# Fitting an antibody to an HPt domain

A lone histidine sits on the helical face of the target, an HPt domain-containing protein from Alphaproteobacteria. In such domains, a conserved histidine typically relays a phosphoryl group between signalling proteins.

Target sequence: MSDMLCEETLNELVEQVGAELVATLLVDLADDAGGRVANMQNLLAANDMDELRKEAHTLKSSTGTLGLTLLSEQAAIIERKLVTGEGPEVAPIVPELTKLLEDGLAAANIWIADKV

Starting antibody Fv: VH: QVQLVQSGAEVKKPGASVKVSCKASGYSLIYNEMHWVRQAPGQRLEWMGWIFPLFGETKYSQKFQGRVTITRDTSASTAYMELSSLRSEDTAVYYCAGEGDGGDNSAPLAYWGQGTLVTVSS VL: DIQMTQSPSTLSASVGDRVTITCRASQSISSFLAWYQQKPGKAPKLLIYDASKLQSGVPSRFSGSGSGTEFTLTISSLQPDDFATYYCQQDYADARTFGQGTKVEIK

The predicted pose of the binder on its target:
């Protein structure tokens, strides 16, 4: 089970682009991933598994890039189940994504607060 | 700027193994699938397999039936492909290819290494 | 494995021509199709993904369309830099497969 936040990922990013830009990127992630998770719930309800798979793929990468490794892991699990035809098994996972995102962002915002 | 830099050309005898490396820079290897694709002279591109480095999960083409192993060293930002029991028909250029990150909405095989020529001759 | 079949195998064209290449899948792949350009001695370059999305840095004269089993790559006005071999590739199944390629040659 992956950690909620990978601080090593964030440390490397701060070193590359600075803490102020990383804080901005986290705000941007909150908006983008928030909309994406909401859309994933709608796509699940509509049984649009191909579009759900695409959303999961993007969520995996965007959240992982900013160190939200637990959420990234769950997105990866959703994607793989949809690719292998295990679509019904994502139904209990997708509703949990909102809380995982909120918790991950909260952890990241605490982490960045003493860097800026 | 993303770059995938592969190890140099190799000449091998039938029955040997080869291990090709692919070092990523400007790119988080951990959170993106890394693929291996080969191309024999005058032939189409042929997918060999992928790894998702966060979990170490791999998937391989059935054609390579237990001969291919894809691994990673995330601390070195490097993926590896090892092909064993080489035959003359394994003479090809071997590419690593990475998918686009979250900023480019899941583009498959967006980034390619320069290729590694492996020649298998007696 | 999902078989990908391109047509034509070879195409002769002049600068300025509209070029169309087709790719057929042996089963539905929804929109999970990419197009690549390859020049001799070089790695492939991604042009189009998700059937119709243009990769960053690719000239707008390239476009893609289709879904299901039939897909098209179009070059609206062929340029000297576009003489190359083009491959389609499905990423619907885990076992990715490529078409056999279409070589676009100078007439």
């Amino acid at each position: 089970m992956s950690d909620m936040l990978c601080e090593e990922t964030l440390n490397e990013l701060v070193e590359q682009v600075g803490a102020e830009l990383v804080a901005t990127l986290l705000v941007d992630l909150a908006d983008d991933a928030g909309g994406r998770v909401a859309n994933m719930q709608n796509l699940l309800a509509a049984n649009d598994m191909d579009e759900l798979r695409k959303e999961a793929h993007t969520l995996k990468s965007s959240t992982g890039t900013l160190g939200l490794t637990l959420l990234s892991e769950q997105a990866a699990i959703i994607e793989r189940k949809l690719v292998t035809g295990e679509g019904p098994e994502v139904a209990p996972i997708v509703p949990e994504l909102t809380k995982l995102l909120e918790d991950g962002l909260a952890a990241a915002n605490i982490w960045i607060a003493d860097k800026v | 700027q993303v770059q995938l830099v592969q190890s140099g050309a190799e000449v091998k005898k039938p029955g040997a193994s080869v291990k090709v490396s692919c070092k990523a820079s400007g790119y988080s290897l951990i959170y993106n699938e890394m693929h291996w694709v080969r191309q024999a002279p005058g032939q189409r591109l042929e997918w060999m397999g992928w790894i998702f480095p966060l979990f170490g999960e791999t998937k391989y083409s059935q054609k390579f039936q237990g001969r291919v192993t894809i691994t990673r060293d995330t601390s070195a930002s490097t993926a590896y492909m090892e092909l064993s029991s080489l035959r003359s028909e394994d003479t090809a250029v071997y590419y690593c290819a990475g998918e686009g990150d979250g900023g480019d909405n899941s583009a498959p095989l967006a980034y390619w290494g320069q290729g590694t020529l492996v020649t298998v001759s007696s | 494995d999902i078989q990908m079949t391109q047509s034509p195998s070879t195409l002769s064209a002049s600068v300025g021509d509209r070029v169309t290449i087709t790719c057929r899948a042996s089963q539905s792949i929804s929109s999970f199709l990419a197009w690549y350009q390859q020049k001799p001695g070089k790695a492939p370059k991604l042009l189009i993904y998700d059937a119709s999305k243009l990769q960053s840095g690719v000239p707008s004269r390239f476009s893609g369309s289709g879904s299901g089993t039939e897909f098209t790559l179009t070059i609206s006005s062929l340029q000297p830099d576009d003489f190359a071999t083009y491959y389609c590739q499905q990423d619907y199944a885990d076992a990715r497969t490529f078409g056999q390629g279409t070589k676009v040659e100078i007439k």

Every structure and binding effect described here is a computed prediction, with no measurement behind it. Residues are numbered sequentially along each chain, without an antibody numbering scheme, and the antibody's are marked heavy or light. Each variant is built on, and compared with, the working design: the best one so far.

## CDR-H3 and the light-chain loops

Q: Heavy S106 in CDR-H3 grazes target K54 and H57, while light S30 in CDR-L1 hydrogen-bonds to target D50. What do heavy S106F and light S30R do together?

A: The modelled interface deteriorates sharply, and no reliable pose emerges. Two small side chains become large, so crowding is plausible, but either could be responsible.

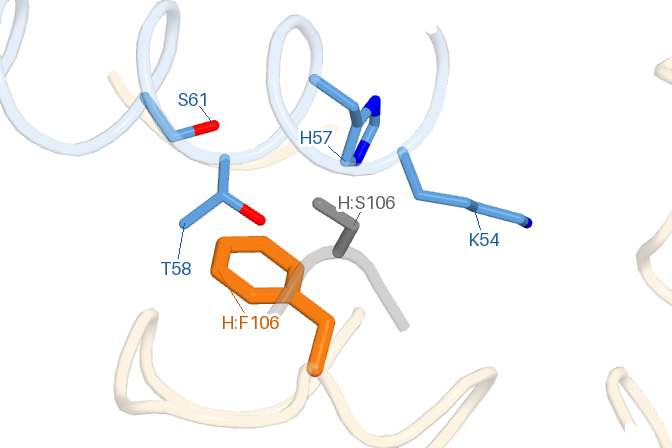
Heavy S106F with target K54, H57, T58 and S61; close-ups show old side chains in gray, new ones in orange and target residues in blue. Throughout, dashed lines are the polar contacts of just the one model drawn; the description keeps to bonds found in a majority of the models.

Q: What about light S30Y, at that same contact with target D50, paired with heavy D101L, where the aspartate brushes target S61?

A: Again the modelled interface deteriorates severely, leaving the antibody's placement uncertain. Both variants replace light S30 with something bulky, hinting that a small hydrogen-bonding residue suits it, though neither isolates that mutation.

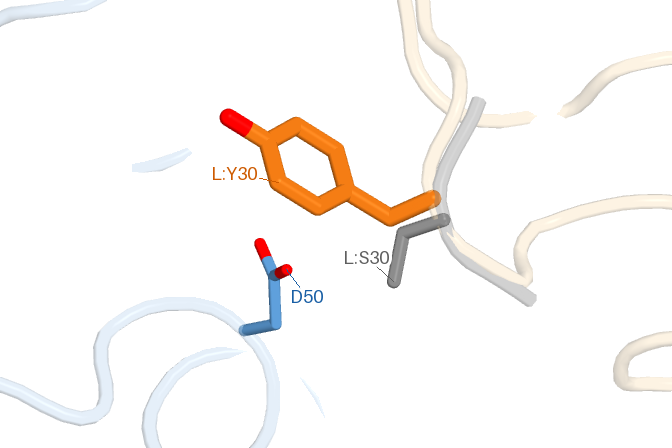
Light S30Y beside target D50.

Q: In CDR-H3, heavy G100 has no steady partner and heavy N105 just reaches target T58. How do heavy G100D and N105Q fare?

A: The modelled interface is essentially unchanged, so the working design stays. Heavy D100 finds no partner, Q105 only skims target E55 and T58, and heavy D101 settles against target S61. These polar substitutions seem to add little.

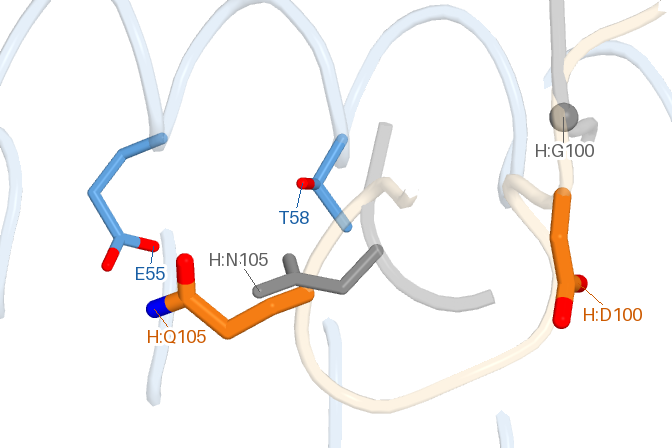
Heavy N105Q and G100D with target E55 and T58.

Q: Heavy A107 in CDR-H3 makes no lasting contact, and light D91 in CDR-L3 hydrogen-bonds through its backbone to target R53. What follows from heavy A107L with light D91Y?

A: The modelled interface improves, and both mutations enter the working design. The pose shifts: heavy L107 lies against target H57, light Y91 keeps the backbone bond, and heavy F52 leaves target A76. Leucine probably covers histidine surface beyond alanine's reach, although the tyrosine may also contribute.

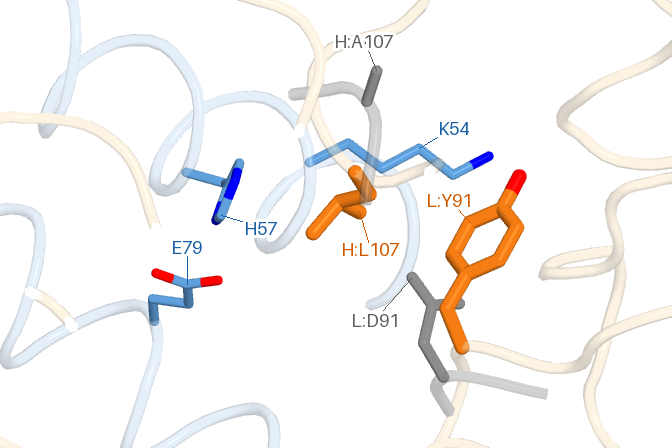
Heavy A107L and light D91Y with target K54, H57 and E79.

## CDR-H2 and the surrounding loops

Q: Heavy F55 in CDR-H2 rests on target E73 and A76, and light D50 in CDR-L2 forms a salt bridge with target K54. What happens with heavy F55L and light D50N?

A: The modelled interface deteriorates. Heavy L55 retains target E73 but loses A76, and light N50 hardly meets target K54. Neutralizing the lysine's partner is a likely cost, possibly compounded by the lost packing.

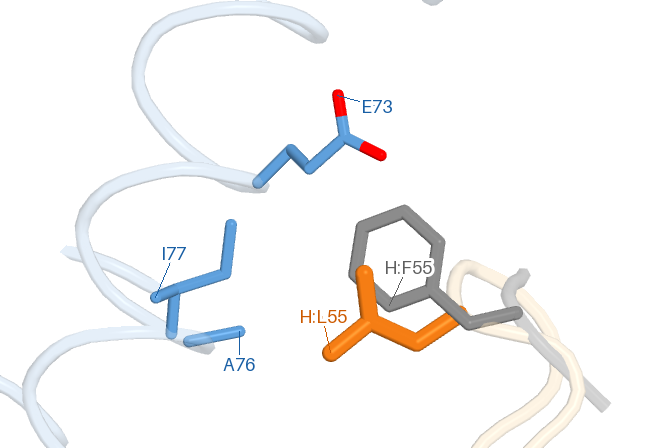
Heavy F55L with target E73, A76 and I77, the old binder overlaid on the new pose.

Q: Suppose heavy F55Y alters the ring on target E73 and A76, while heavy L107I alters the residue on target H57?

A: This pair makes the modelled interface deteriorate. Heavy Y55 only grazes target A76 and heavy I107 loses steady contact, although light S31 gains a hydrogen bond to target K54. Isoleucine branches nearer the backbone than leucine, which may keep it from covering the histidine.

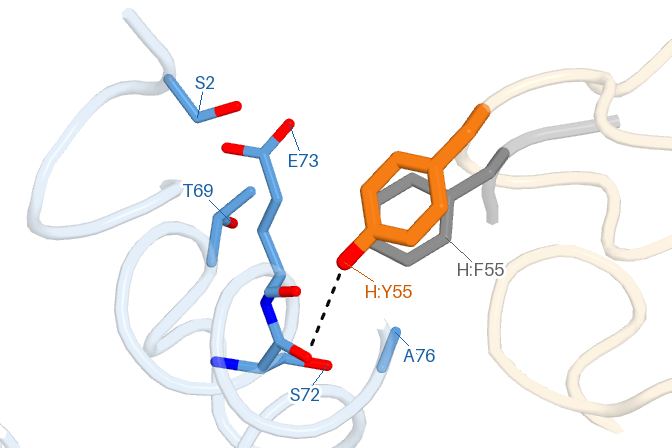
Heavy F55Y with target S2, T69, S72, E73 and A76.

Q: Heavy Y31 in CDR-H1 lies against target G64 and T65, with a backbone bond to S61. Heavy L54 brushes target T69 and S72, and heavy G103 makes a backbone bond to target T58. What comes of heavy Y31F, L54S and G103L?

A: The modelled interface deteriorates and the pose moves. Heavy F31 meets target G64 and T69, heavy S54 loses contact, and heavy L103 meets target S62. Both backbone bonds disappear, as do the light D50 salt bridge and heavy F55's contact with target E73. Light S31 bonds to target K54, but the rearrangement seems to cost more than it returns.

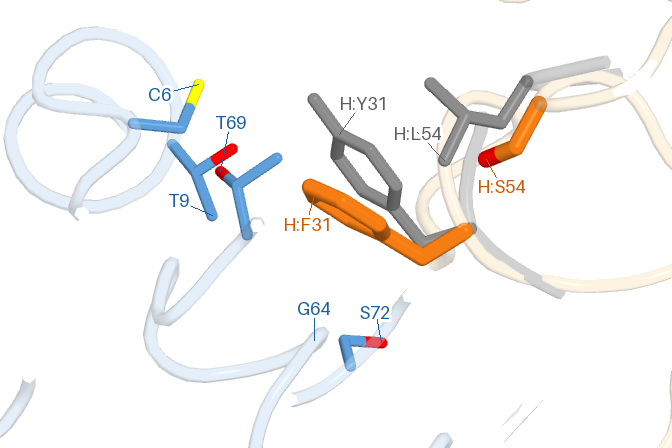
Heavy Y31F and L54S with target C6, T9, G64, T69 and S72, the old binder overlaid on the new pose.

Q: Returning to the ring on target E73 and A76 and the salt bridge to target K54, how do heavy F55T and light D50Q perform?

A: There is a steep deterioration in the modelled interface, with no dependable pose. Threonine offers much less packing surface and glutamine has no charge, so both contacts may suffer.

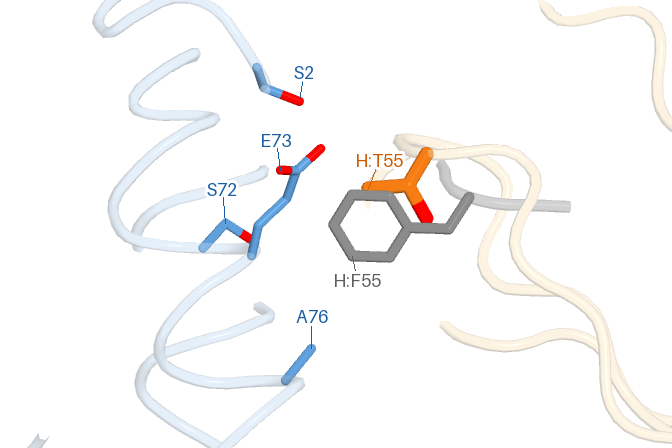
Heavy F55T with target S2, S72, E73 and A76.

Q: Heavy S28 has no steady contact, heavy F52 presses on target K60, and light D94 skims target V83. What results from heavy S28E, heavy F52L and light D94Q?

A: The modelled interface deteriorates greatly. Light Q94 packs against target V83 and light S31 bonds to target K54, but heavy E28 and L52 only brush target T65 and K60, respectively. Heavy E33 loses its salt bridge to K60, and heavy Y31 leaves T65. The phenylalanine may help hold the lysine beside its acidic partner.

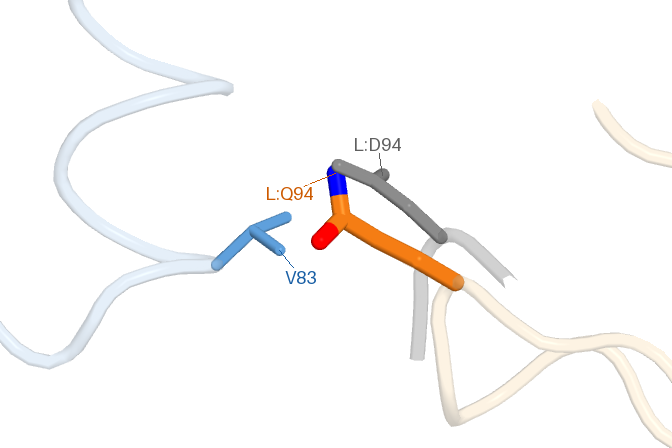
Light D94Q beside target V83.

Q: Starting from the same contacts with target K60 and V83, what do heavy F52H and light D94N bring?

A: They bring another large deterioration of the modelled interface. Heavy H52 leaves target K60 and just reaches A76, light N94 still skims target V83, and light D50 adds packing against target K54. A smaller, polar ring seems a poor substitute for phenylalanine, though both variants also remove light D94's charge.

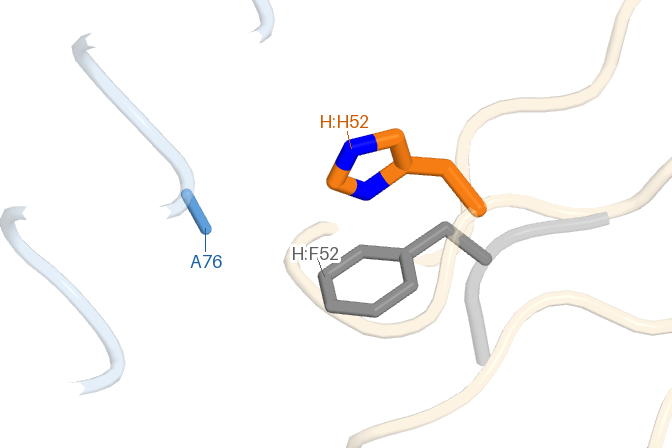
Heavy F52H with target A76, the old binder overlaid on the new pose.

## Salt bridges and aromatic contacts

Q: Heavy E57 pairs with target R80, light D50 pairs with target K54, and light Y92 makes a backbone bond to target R53. What is the effect of heavy E57I, light D50E and light Y92F?

A: The modelled interface deteriorates drastically, and the pose cannot be trusted. Isoleucine cannot form a salt bridge, and the longer glutamate may misplace its charge, but the three effects cannot be separated.

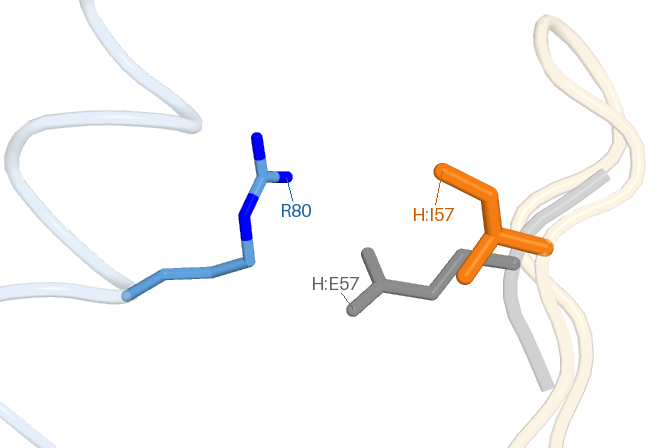
Heavy E57I with target R80, the variant overlaid on the earlier design's pose.

Q: Heavy Y31 contacts target S61, G64 and T65, and heavy E57 bridges to target R80. How do heavy Y31W and E57F compare?

A: With these, the modelled interface deteriorates. Heavy W31 keeps the S61 backbone bond and T65 packing but loses G64. Heavy F57 lies against target R80, and light D94 gains contact with target V83. Packing may not compensate for the arginine's lost charge partner.

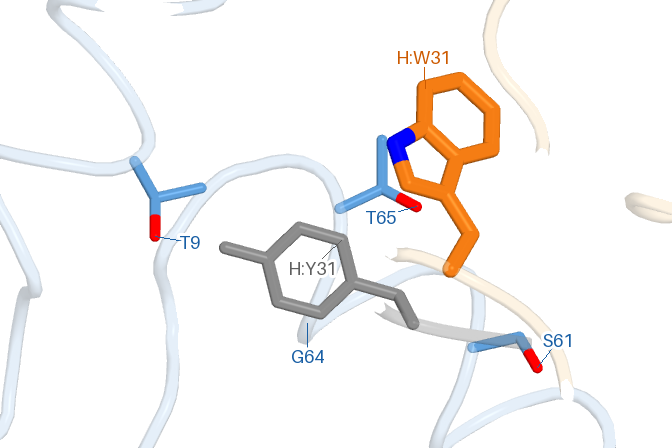
Heavy Y31W with target T9, S61, G64 and T65.

Q: Heavy F52 covers target K60, heavy F55 covers target E73 and A76, and light F32 spans target D50, R53 and K54. What if they become heavy F52E, heavy F55T and light F32Q?

A: The modelled interface deteriorates by a wide margin, without a credible pose. Even charged side chains have hydrocarbon stems, and these polar replacements probably cover them less well than rings do.

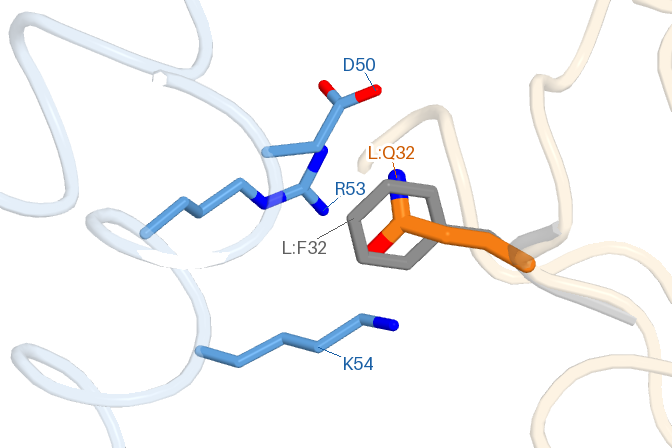
Light F32Q with target D50, R53 and K54, the variant overlaid on the earlier design's pose.

## The heavy-chain loops and CDR-L1

Q: Heavy S28 in CDR-H1 lacks a steady partner, and heavy G102 in CDR-H3 grazes target T58. What do heavy S28P and G102F do?

A: The modelled interface improves, and both are carried forward. Heavy P28 packs against target L13 and T65, while heavy F102 reaches target D28, L29, S62 and L66. Heavy F52 gains target S61, heavy L54 gains target T69, and heavy S106 makes a backbone bond to target T58. Heavy E33 also moves away from the like-charged target E79. Burying target leucines is a likely benefit, to which either mutation could contribute.

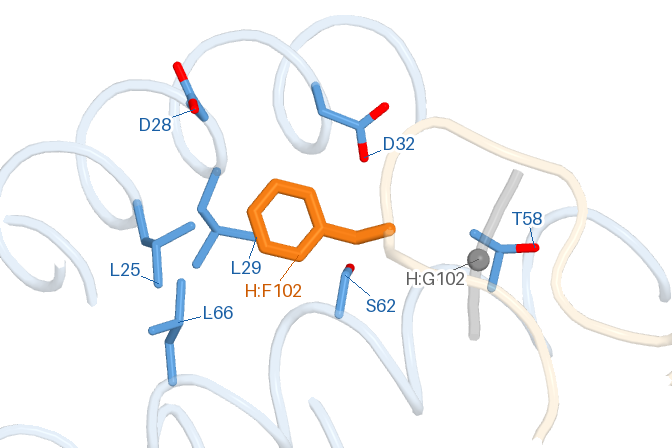
Heavy G102F with target L25, D28, L29, D32, T58, S62 and L66.

Q: Heavy F52 now touches target K60 and S61, and light F32 still spans target D50, R53 and K54. How do heavy F52L and light F32L fare?

A: The modelled interface deteriorates sharply, and no convincing pose remains. Leucine is also nonpolar, so at least one position seems to need a broad, flat ring.

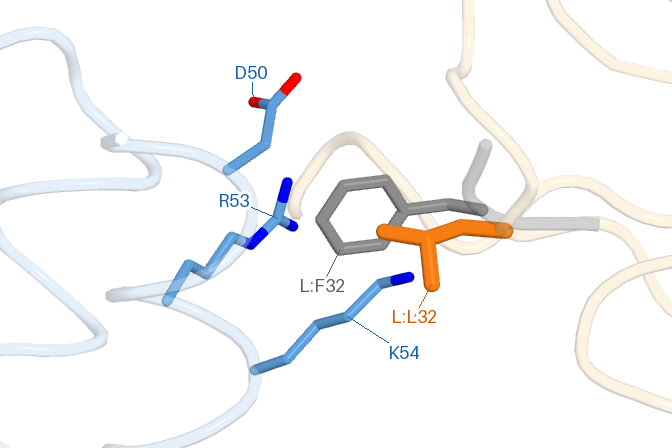
Light F32L with target D50, R53 and K54.

Q: Heavy F55 now rests on target S72 and E73, heavy G103 brushes target D32 and R36, and light S31 hydrogen-bonds to target K54. What follows from heavy F55Y, heavy G103L and light S31D?

A: The modelled interface improves, and all three join the working design. Heavy Y55 hydrogen-bonds to target S72. Heavy L103 packs against target D28, L29 and D32, with a backbone bond to R36. Light D31 forms a salt bridge with target K54, despite nearby target E51. These gains apparently outweigh losing the recent contacts of heavy F52, L54 and S106, and heavy E33's return toward target E79. Heavy F55Y and G103L each appeared earlier in a losing variant, so their value may depend on the accompanying residues.

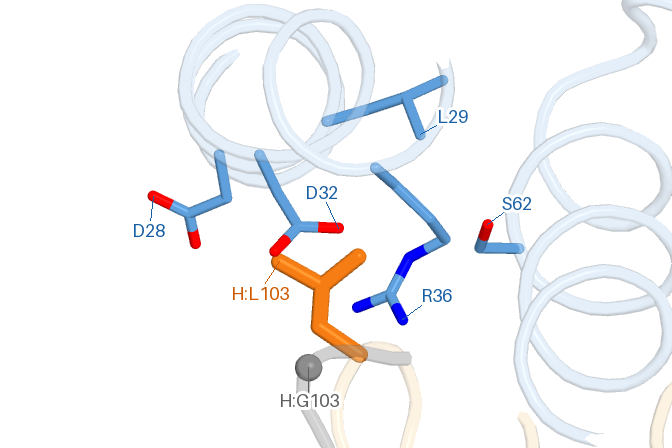
Heavy G103L with target D28, L29, D32, R36 and S62.

Q: Heavy Y31 now hydrogen-bonds to target E12 and lies against L13 and T65, while heavy Y55 bonds to target S72. What happens with heavy Y31F and Y55L?

A: The modelled interface holds about level, and the working design stays. Heavy F31 only skims target T65, and heavy L55 packs against target E73. The contacts do not explain why so little changes, but neither hydroxyl appears essential here.

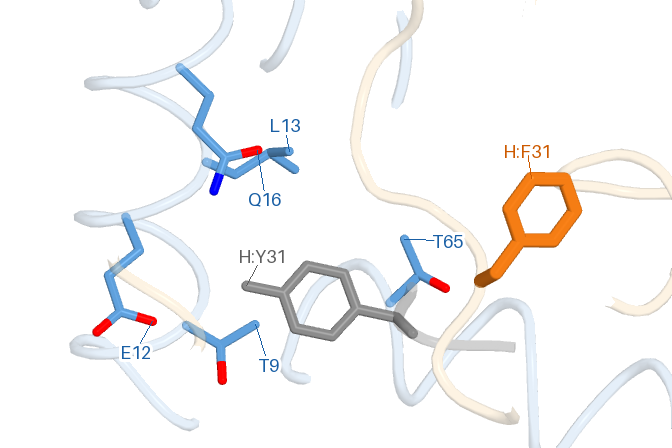
Heavy Y31F with target T9, E12, L13, Q16 and T65.

## The whole interface

The best design carries heavy S28P, F55Y, G102F, G103L and A107L, plus light S31D and D91Y. Its modelled interface is confidently predicted and greatly improved over the start.

Final sequences: VH: QVQLVQSGAEVKKPGASVKVSCKASGYPLIYNEMHWVRQAPGQRLEWMGWIFPLYGETKYSQKFQGRVTITRDTSASTAYMELSSLRSEDTAVYYCAGEGDFLDNSLPLAYWGQGTLVTVSS VL: DIQMTQSPSTLSASVGDRVTITCRASQSISDFLAWYQQKPGKAPKLLIYDASKLQSGVPSRFSGSGSGTEFTLTISSLQPDDFATYYCQQYYADARTFGQGTKVEIK

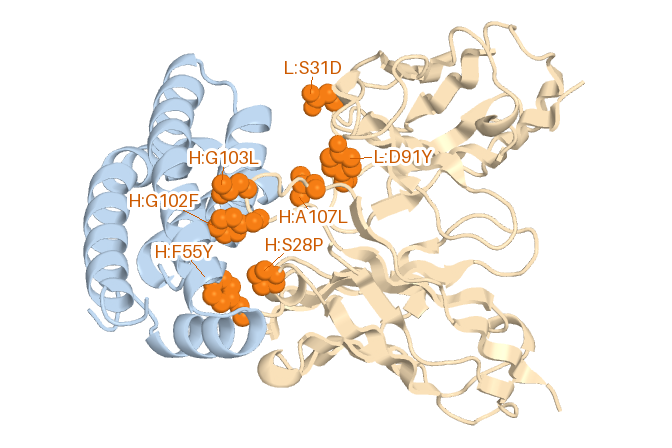
The final complex, with the target in pale blue, the binder in pale orange and side chains that differ from the start as orange spheres.

What does this target want? Because the mutations came in groups, each preference is an inference.

The predictions favor nonpolar side chains where the starting loops made little contact: heavy P28 on target L13, heavy F102 and L103 across target L25, L29 and L66, and heavy L107 on target H57. They also favor keeping phenylalanine at heavy 52, against target K60, and at light 32, against target D50, R53 and K54.

Around that packing, the predictions favor acidic partners for basic residues: light D31 and D50 for target K54, heavy E33 for target K60, and an acid near target R80, supplied in the final model by light D94. Small, polar light S30 suits target D50, and the backbones of light 91 and 92 hold target R53. Heavy 31 and 55 look more tolerant, though tyrosine remains at both.

The modelled results argue against replacing heavy F52 or light F32, altering light D50, making heavy E57 nonpolar, enlarging light S30, or placing threonine at heavy 55 or isoleucine at heavy 107.